Student: The target is a DUF2555 domain-containing protein from Cyanophyceae.

Its sequence: MTAFSLGQLNVSTLTETDIAELATRLEQDAYTNAFEGLKDWHLLRAIAFQRPELVEQYLYLLDLEAYDES

The starting antibody Fv: VH: EVQLVESGGALVQPGRSLRLSCAASGFTFEDYWMHWVRQAPGKGLEWVSGIYGDDIFPGYADSVKGRFTISRDNAKNSLYLQVNSLRAEDTALYYCVKEDISYRGGRRVSAHFDYWGQGTLVTVSS VL: DIVMTQFPLSLPVTPGEPASISCRSSQSLLLRGGNNLLDWYLQKPGQSPQLLIYLGSNRFSGVPDRFSGSGSGTDFTLKISRVEAEDVGVYYCMQNRGRPTFGQGTRLEIK

Co-folded model of the target and the binder:
Amino acid sequence: MTAFSLGQLNVSTLTETDIAELATRLEQDAYTNAFEGLKDWHLLRAIAFQRPELVEQYLYLLDLEAYDES
Amino acid sequence: EVQLVESGGALVQPGRSLRLSCAASGFTFEDYWMHWVRQAPGKGLEWVSGIYGDDIFPGYADSVKGRFTISRDNAKNSLYLQVNSLRAEDTALYYCVKEDISYRGGRRVSAHFDYWGQGTLVTVSS
Amino acid sequence: DIVMTQFPLSLPVTPGEPASISCRSSQSLLLRGGNNLLDWYLQKPGQSPQLLIYLGSNRFSGVPDRFSGSGSGTDFTLKISRVEAEDVGVYYCMQNRGRPTFGQGTRLEIK
């Protein structure tokens, strides 16, 4: 499945199922590779920039906690 | 040191087009969201557009959507803004802006505009 | 988009005195982890904007400790404990939870 590849993102082709799958991956945070989690985060943010109405209920996932120094 | 140098601004008539450029250095360009922010003379700041990676469709403010196109060339460390169908209200100093994002295992965003260029002036007058 | 509203729009101060600038957002900027996606920028005369405060209360590198940010949710305050001549300029709050938007700016001037 390449529907969400960065080079192929087209907001007119995104379905509610595609976004729900993205949100599920981010919520579960079961990534074995940190870069895959980062990729999904940037994808959600790009969708929020283009079609905010599609992801309004998922914006809290962009609020992921940092493990920065205090 | 981070440097952002904008160019391409000019005095043009309404309805014309320009291509703005930003040359970036001092950081791994491809890893960061880049933005254009503009400021009309004597006015406040307005975000125009932002883009991440070379594969993601960018976002735009409603005031420019359909007329402006942001793009980037990560091999050349360059950010672009194609500004079409220019109107008088597009007159502004256009800043190239780097956004800093901190990560820890893909779970954290610390998003702020840490470096700004000097701007390139677009003047649209009849 | 999230609307950012600043008060006051003009702030004359006497050097050495404190200053306080308020910013209000039309939606909460509070993150799940307790931080707020609210930045403060200063644009000195003739210069590009520069970051002062990020995530509501964190001072950016090189920013003097007389600058502090506070507030949560929709109401935020930037405080300068003792205004100096170099603090003159226009202060903007910005949110980045959605598409970035700025407040109108607060012009700080020395009386």

Tutor: All the structures and changes in binding here are predictions, not measurements.

Student: Numbering each chain sequentially, the first variant combines heavy F57L with light L30N/R32L. What happens?

Tutor: These sit in CDR-H2 and CDR-L1, with unknown contacts because the starting antibody cannot be placed reliably on the target. Predicted affinity is essentially unchanged. The placement stays uncertain, and the starting design is kept.

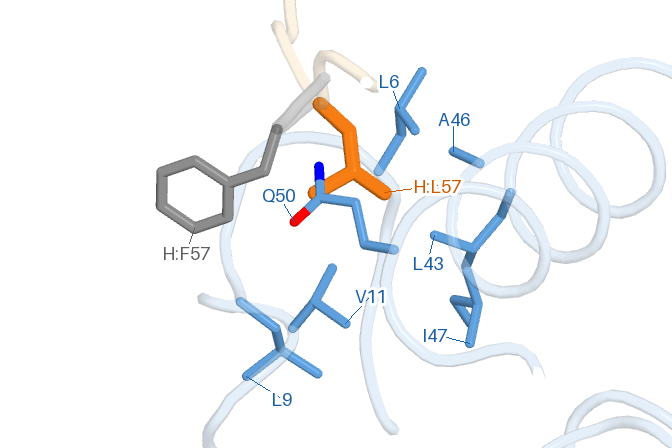
Heavy F57L, with the old side chain gray, the new one orange, and target residues including Leu9, Val11 and Ala46 blue. Dashes in these pictures mark polar contacts in a single prediction; the text counts only contacts that most of the models share.

Student: What about light L37F?

Tutor: This CDR-L1 leucine likewise has no contacts that can be trusted. Predicted affinity rises sharply, making this the best design so far. The antibody now has a defined position, with light Phe37 against target Leu64. The larger hydrophobic surface probably helps anchor that target loop.

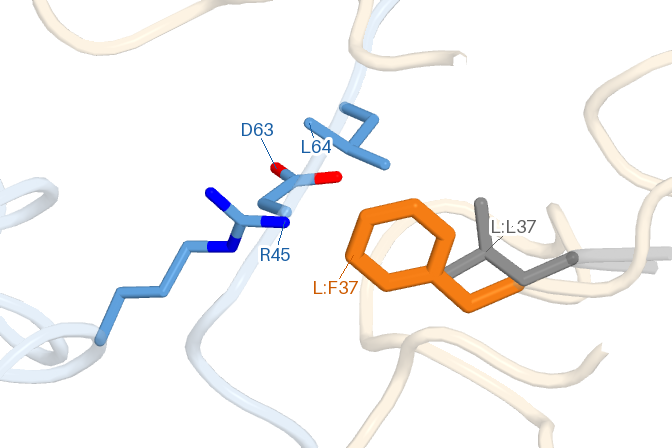
Light L37F with target Arg45, Asp63 and Leu64.

Student: And heavy S102R with light L30S/L55M?

Tutor: Heavy Ser102 in CDR-H3 rests against target Tyr67, light Leu30 grazes target Tyr60, and light Leu55 in CDR-L2 meets target Leu64 and Glu65. Predicted affinity falls steeply. No reliable complex emerges; the fit along the target's tail may suffer, but no single mutation can be blamed.

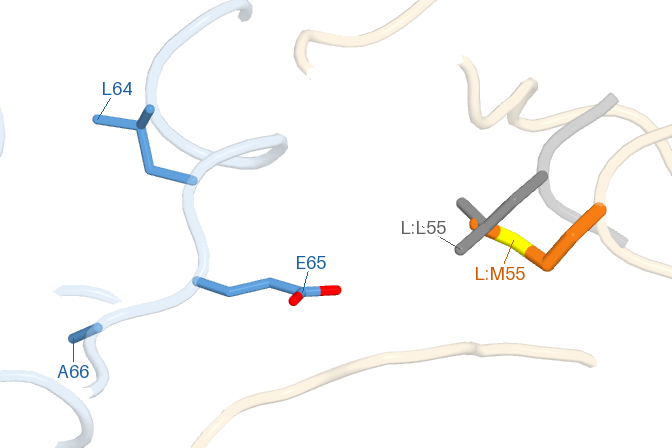
Light L55M with target Leu64, Glu65 and Ala66.

Student: How does heavy Y52P/G59L fare?

Tutor: In CDR-H2, Tyr52 lies against target His42, and Gly59 just reaches target Phe49. There is a large fall in predicted affinity, and the binding position becomes uncertain. Proline removes the ring and constrains the backbone, while leucine adds bulk, so either could distort the loop.

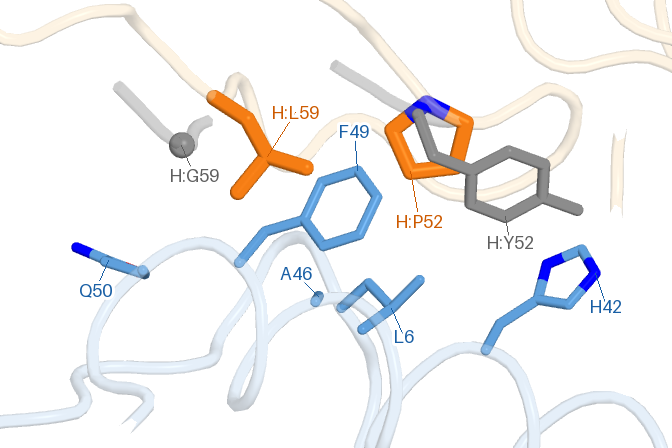
Heavy Y52P/G59L with target His42, Ala46 and Phe49.

Student: What comes of heavy Y103W with light R32W?

Tutor: Heavy Tyr103 in CDR-H3 contacts target Ala34 and Leu38. Light Arg32 hydrogen-bonds to the backbone of target Leu26, Glu27 and Tyr60, lies along Tyr60 and Leu61, and forms a salt bridge with Asp63. Predicted affinity falls heavily, leaving no dependable structure. Tryptophan cannot replace arginine's charge pairing, a plausible cause, though the heavy mutation may contribute.

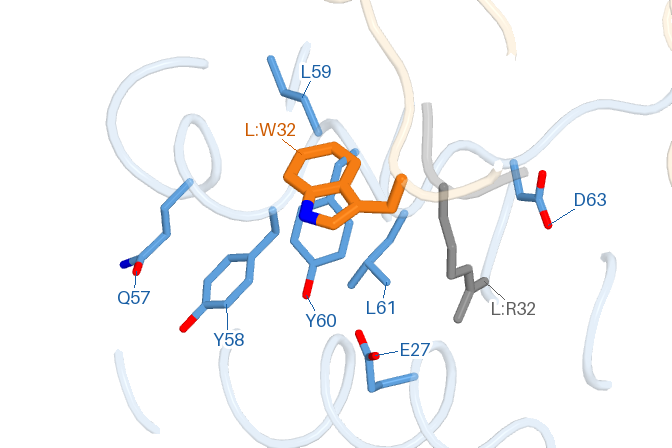
Light R32W, overlaid on the earlier design's pose, with target Glu27, Tyr60, Leu61 and Asp63.

Student: Then heavy G59S/Y103F with light P100K?

Tutor: Heavy Gly59 skims target Phe49, light Pro100 in CDR-L3 sits against that same ring, and heavy Tyr103 meets target Ala34 and Leu38. Predicted affinity falls sharply. The new contacts are unclear, but a charged lysine may suit the hydrophobic Phe49 poorly.

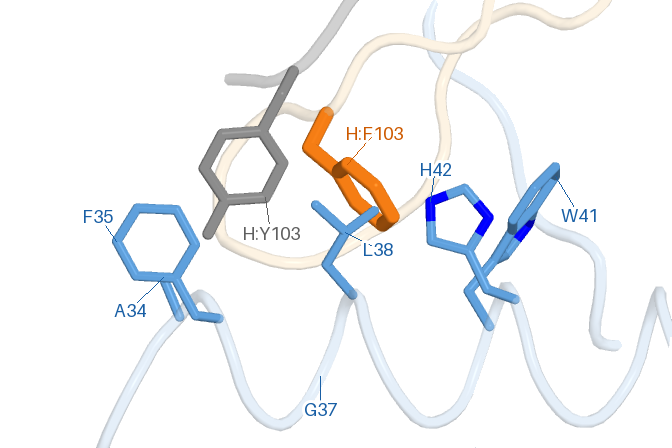
Heavy Y103F, overlaid on the earlier design's pose, with target Ala34, Leu38 and Trp41.

Student: What does heavy W33Y do alone?

Tutor: Trp33 in CDR-H1 hydrogen-bonds to target His42 and covers target Arg45, Ala46 and Phe49. Replacing it makes predicted affinity fall a long way, and the antibody no longer settles into a clear position. The broad indole ring seems to fit this helix face better than tyrosine does.

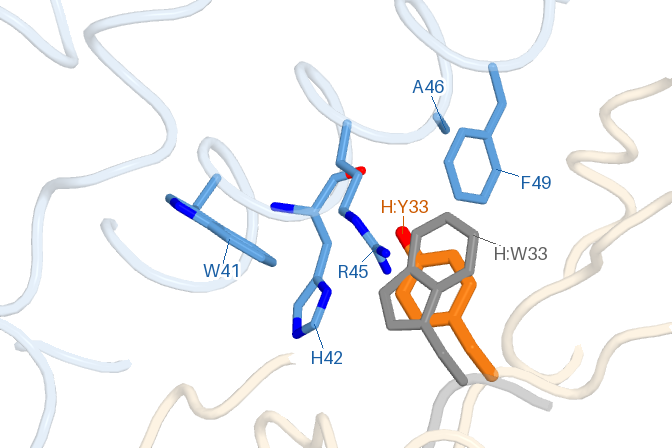
Heavy W33Y with target His42, Arg45, Ala46 and Phe49.

Student: And heavy W33Y/G106W together with light R32S?

Tutor: Heavy Trp33 and light Arg32 have the contacts just described, while heavy Gly106 in CDR-H3 brushes target Ala34. Predicted affinity falls, and the antibody shifts. Heavy Tyr33 retains a hydrogen bond to target His42, and heavy Trp106 reaches target Asp29, Tyr31, Gly37 and Leu38. Light Ser32, however, touches only target Glu65. The new contacts apparently do not repay those lost.

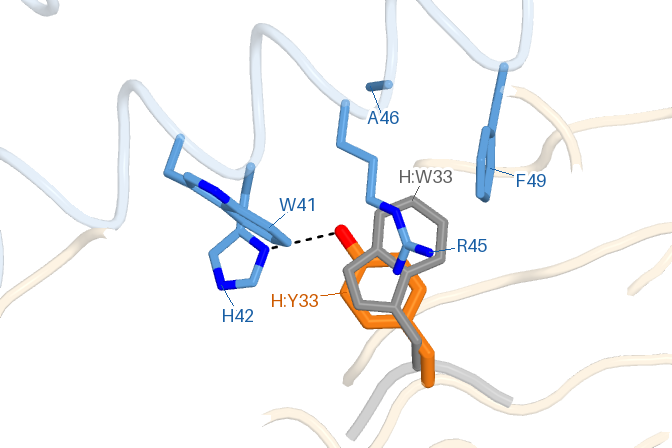
Heavy W33Y with target Trp41, His42, Arg45 and Phe49.

Student: What about heavy F57Y/P58T?

Tutor: In CDR-H2, Phe57 contacts target Leu6, Leu9, Val11 and Ala46, and Pro58 hardly reaches target Gln50. Predicted affinity rises, so both mutations join light L37F in the best design so far. Heavy Tyr57 lies against target Leu9, His42, Leu43 and Ala46, and heavy Thr58 makes a backbone hydrogen bond to target Gln50. Closer engagement of the helix may outweigh the loss of some CDR-H3 contacts, though the credit belongs to the pair.

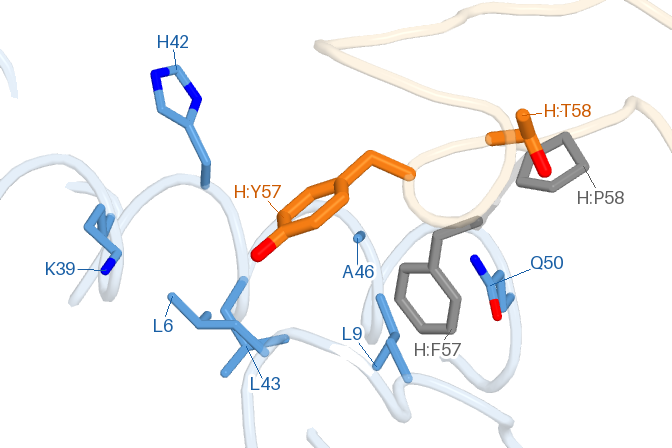
Heavy F57Y/P58T with target Leu9, His42, Leu43, Ala46 and Gln50.

Student: How about heavy Y52S with light Y54R?

Tutor: Heavy Tyr52 touches and hydrogen-bonds to target His42. Light Tyr54, a framework residue, rests on target Ala66 and hydrogen-bonds to the backbone of target Tyr67. The result is a steep fall in predicted affinity. Neither replacement keeps a stable contact with the target, which probably costs more than the contacts gained elsewhere return.

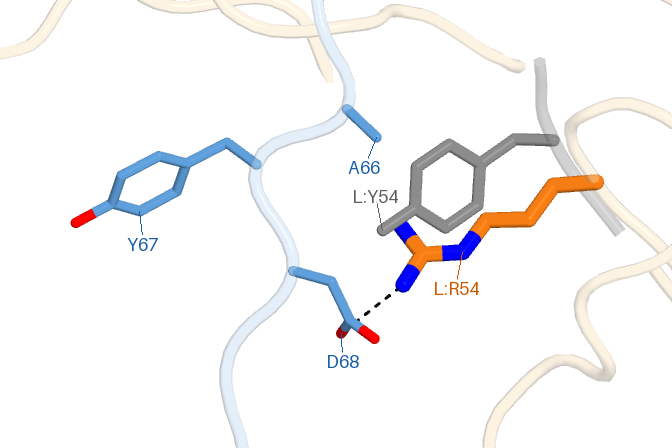
Light Y54R with target Ala66, Tyr67 and Asp68.

Student: And heavy Y57D?

Tutor: The tyrosine sits among target Leu9, His42, Leu43 and Ala46. Predicted affinity falls drastically, with no trustworthy placement left. A short, charged aspartate is probably a poor match for this largely hydrophobic patch.

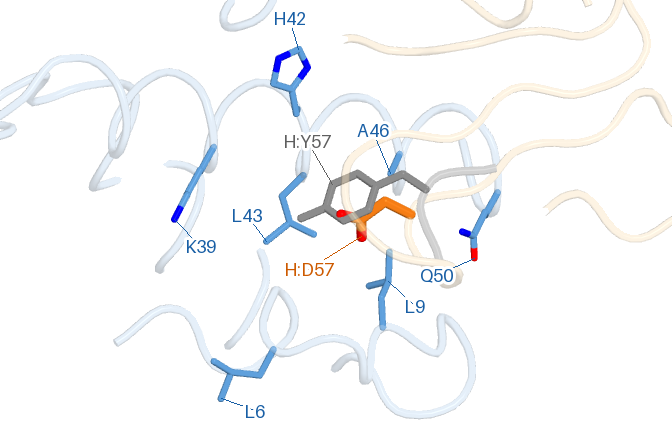
Heavy Y57D with target Leu9, His42, Leu43 and Ala46.

Student: What happens with heavy I56D/E99D/S102H?

Tutor: Ile56 in CDR-H2 touches target Gly7 and Leu9 and has a backbone hydrogen bond to target Gln50. In CDR-H3, Glu99 forms a salt bridge with target Arg45, while Ser102 now has no consistent partner. Predicted affinity rises, and this becomes the best design so far. Heavy Asp56 keeps only the backbone bond, Asp99 keeps the salt bridge, and His102 makes no lasting contact. These contacts do not explain the gain.

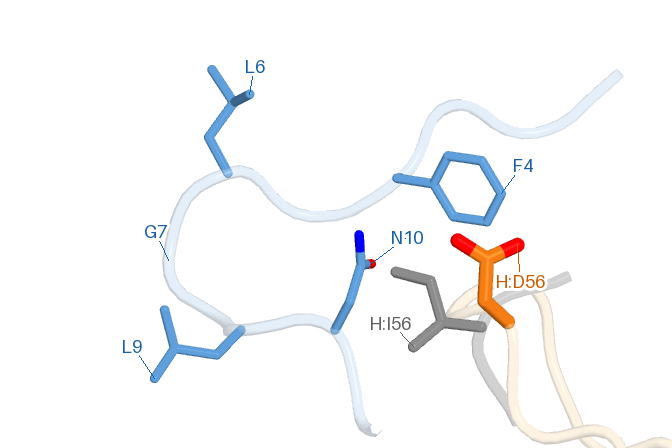
Heavy I56D with target Leu6, Gly7 and Leu9.

Student: What does heavy R107Y change?

Tutor: This CDR-H3 arginine lies against target Glu65 in a salt bridge. Predicted affinity holds about level, and the mutation is not carried forward. Tyrosine has no regular target contact, suggesting that this salt bridge adds little, as often happens when water competes for the charges.

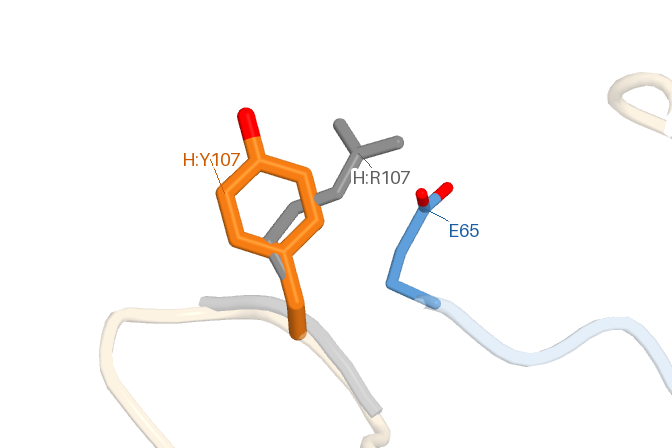
Heavy R107Y with target Glu65.

Student: And heavy I101V with light F37N?

Tutor: Heavy Ile101 in CDR-H3 meets target Trp41, and light Phe37 meets target Leu64. Here predicted affinity falls. Heavy Val101 touches both target residues, but light Asn37 only grazes Leu64. Losing the ring is the likelier cause, given the earlier result for light L37F alone.

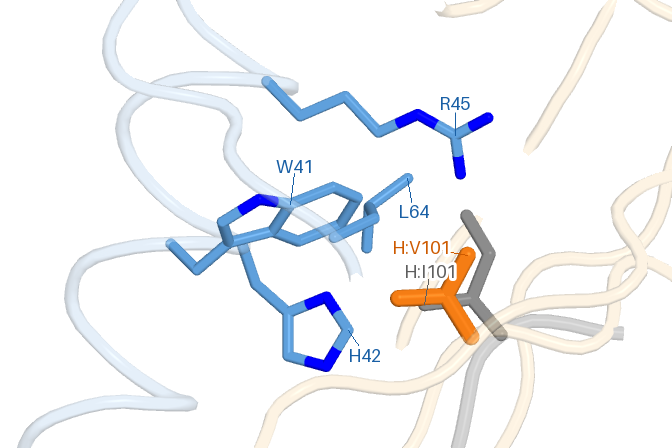
Heavy I101V with target Trp41 and Leu64.

Student: How does heavy D55R/Y57E do?

Tutor: Asp55 in CDR-H2 has no persistent contact, while Tyr57 now covers target Val11, His42, Leu43 and Ala46. Predicted affinity falls sharply. Heavy Arg55 finds no steady partner, and heavy Glu57 retains only target Ala46. As with Y57D, trading the ring for an acid probably spoils the hydrophobic fit.

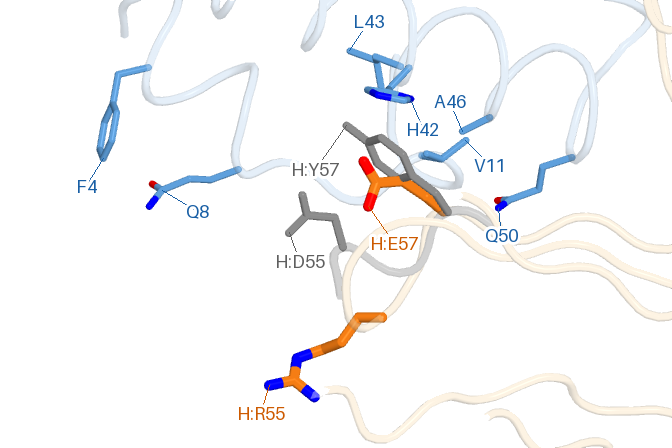
Heavy D55R/Y57E with target Val11, His42, Leu43 and Ala46.

Student: Which design is best overall?

Tutor: The one carrying heavy I56D/F57Y/P58T/E99D/S102H and light L37F. Its predicted affinity is far above the start's, with moderate confidence in the modelled interface.

Its sequence: VH: EVQLVESGGALVQPGRSLRLSCAASGFTFEDYWMHWVRQAPGKGLEWVSGIYGDDDYTGYADSVKGRFTISRDNAKNSLYLQVNSLRAEDTALYYCVKDDIHYRGGRRVSAHFDYWGQGTLVTVSS VL: DIVMTQFPLSLPVTPGEPASISCRSSQSLLLRGGNNFLDWYLQKPGQSPQLLIYLGSNRFSGVPDRFSGSGSGTDFTLKISRVEAEDVGVYYCMQNRGRPTFGQGTRLEIK

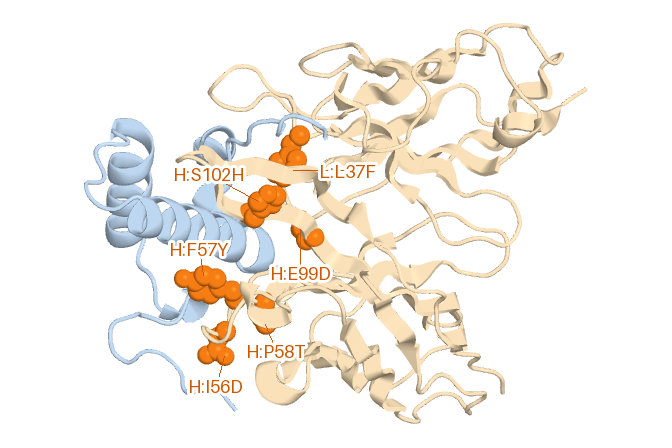
The final complex, with the target pale blue, the binder pale orange, and side chains that differ from the start as orange spheres.

Student: What does this target want from a binder?

Tutor: The predictions favor aromatic side chains along the target helix from Trp41 to Gln50: tryptophan at heavy 33, tyrosine at heavy 57 alongside threonine at 58, and probably tyrosine at heavy 52. An acid at heavy 99 pairs with target Arg45, though no variant tests doing without it.

On the target's tail, they favor phenylalanine at light 37 against Leu64. Light Arg32, paired with target Asp63, and light Tyr54, beside target Ala66, also look worth keeping, although that evidence comes from combined mutations.

They argue against acids at heavy 57, tyrosine in place of heavy Trp33 and, less certainly, charge or extra bulk beside target Phe49. They also give little reason to preserve every salt bridge, since heavy Arg107 loses its pairing with target Glu65 at almost no predicted cost.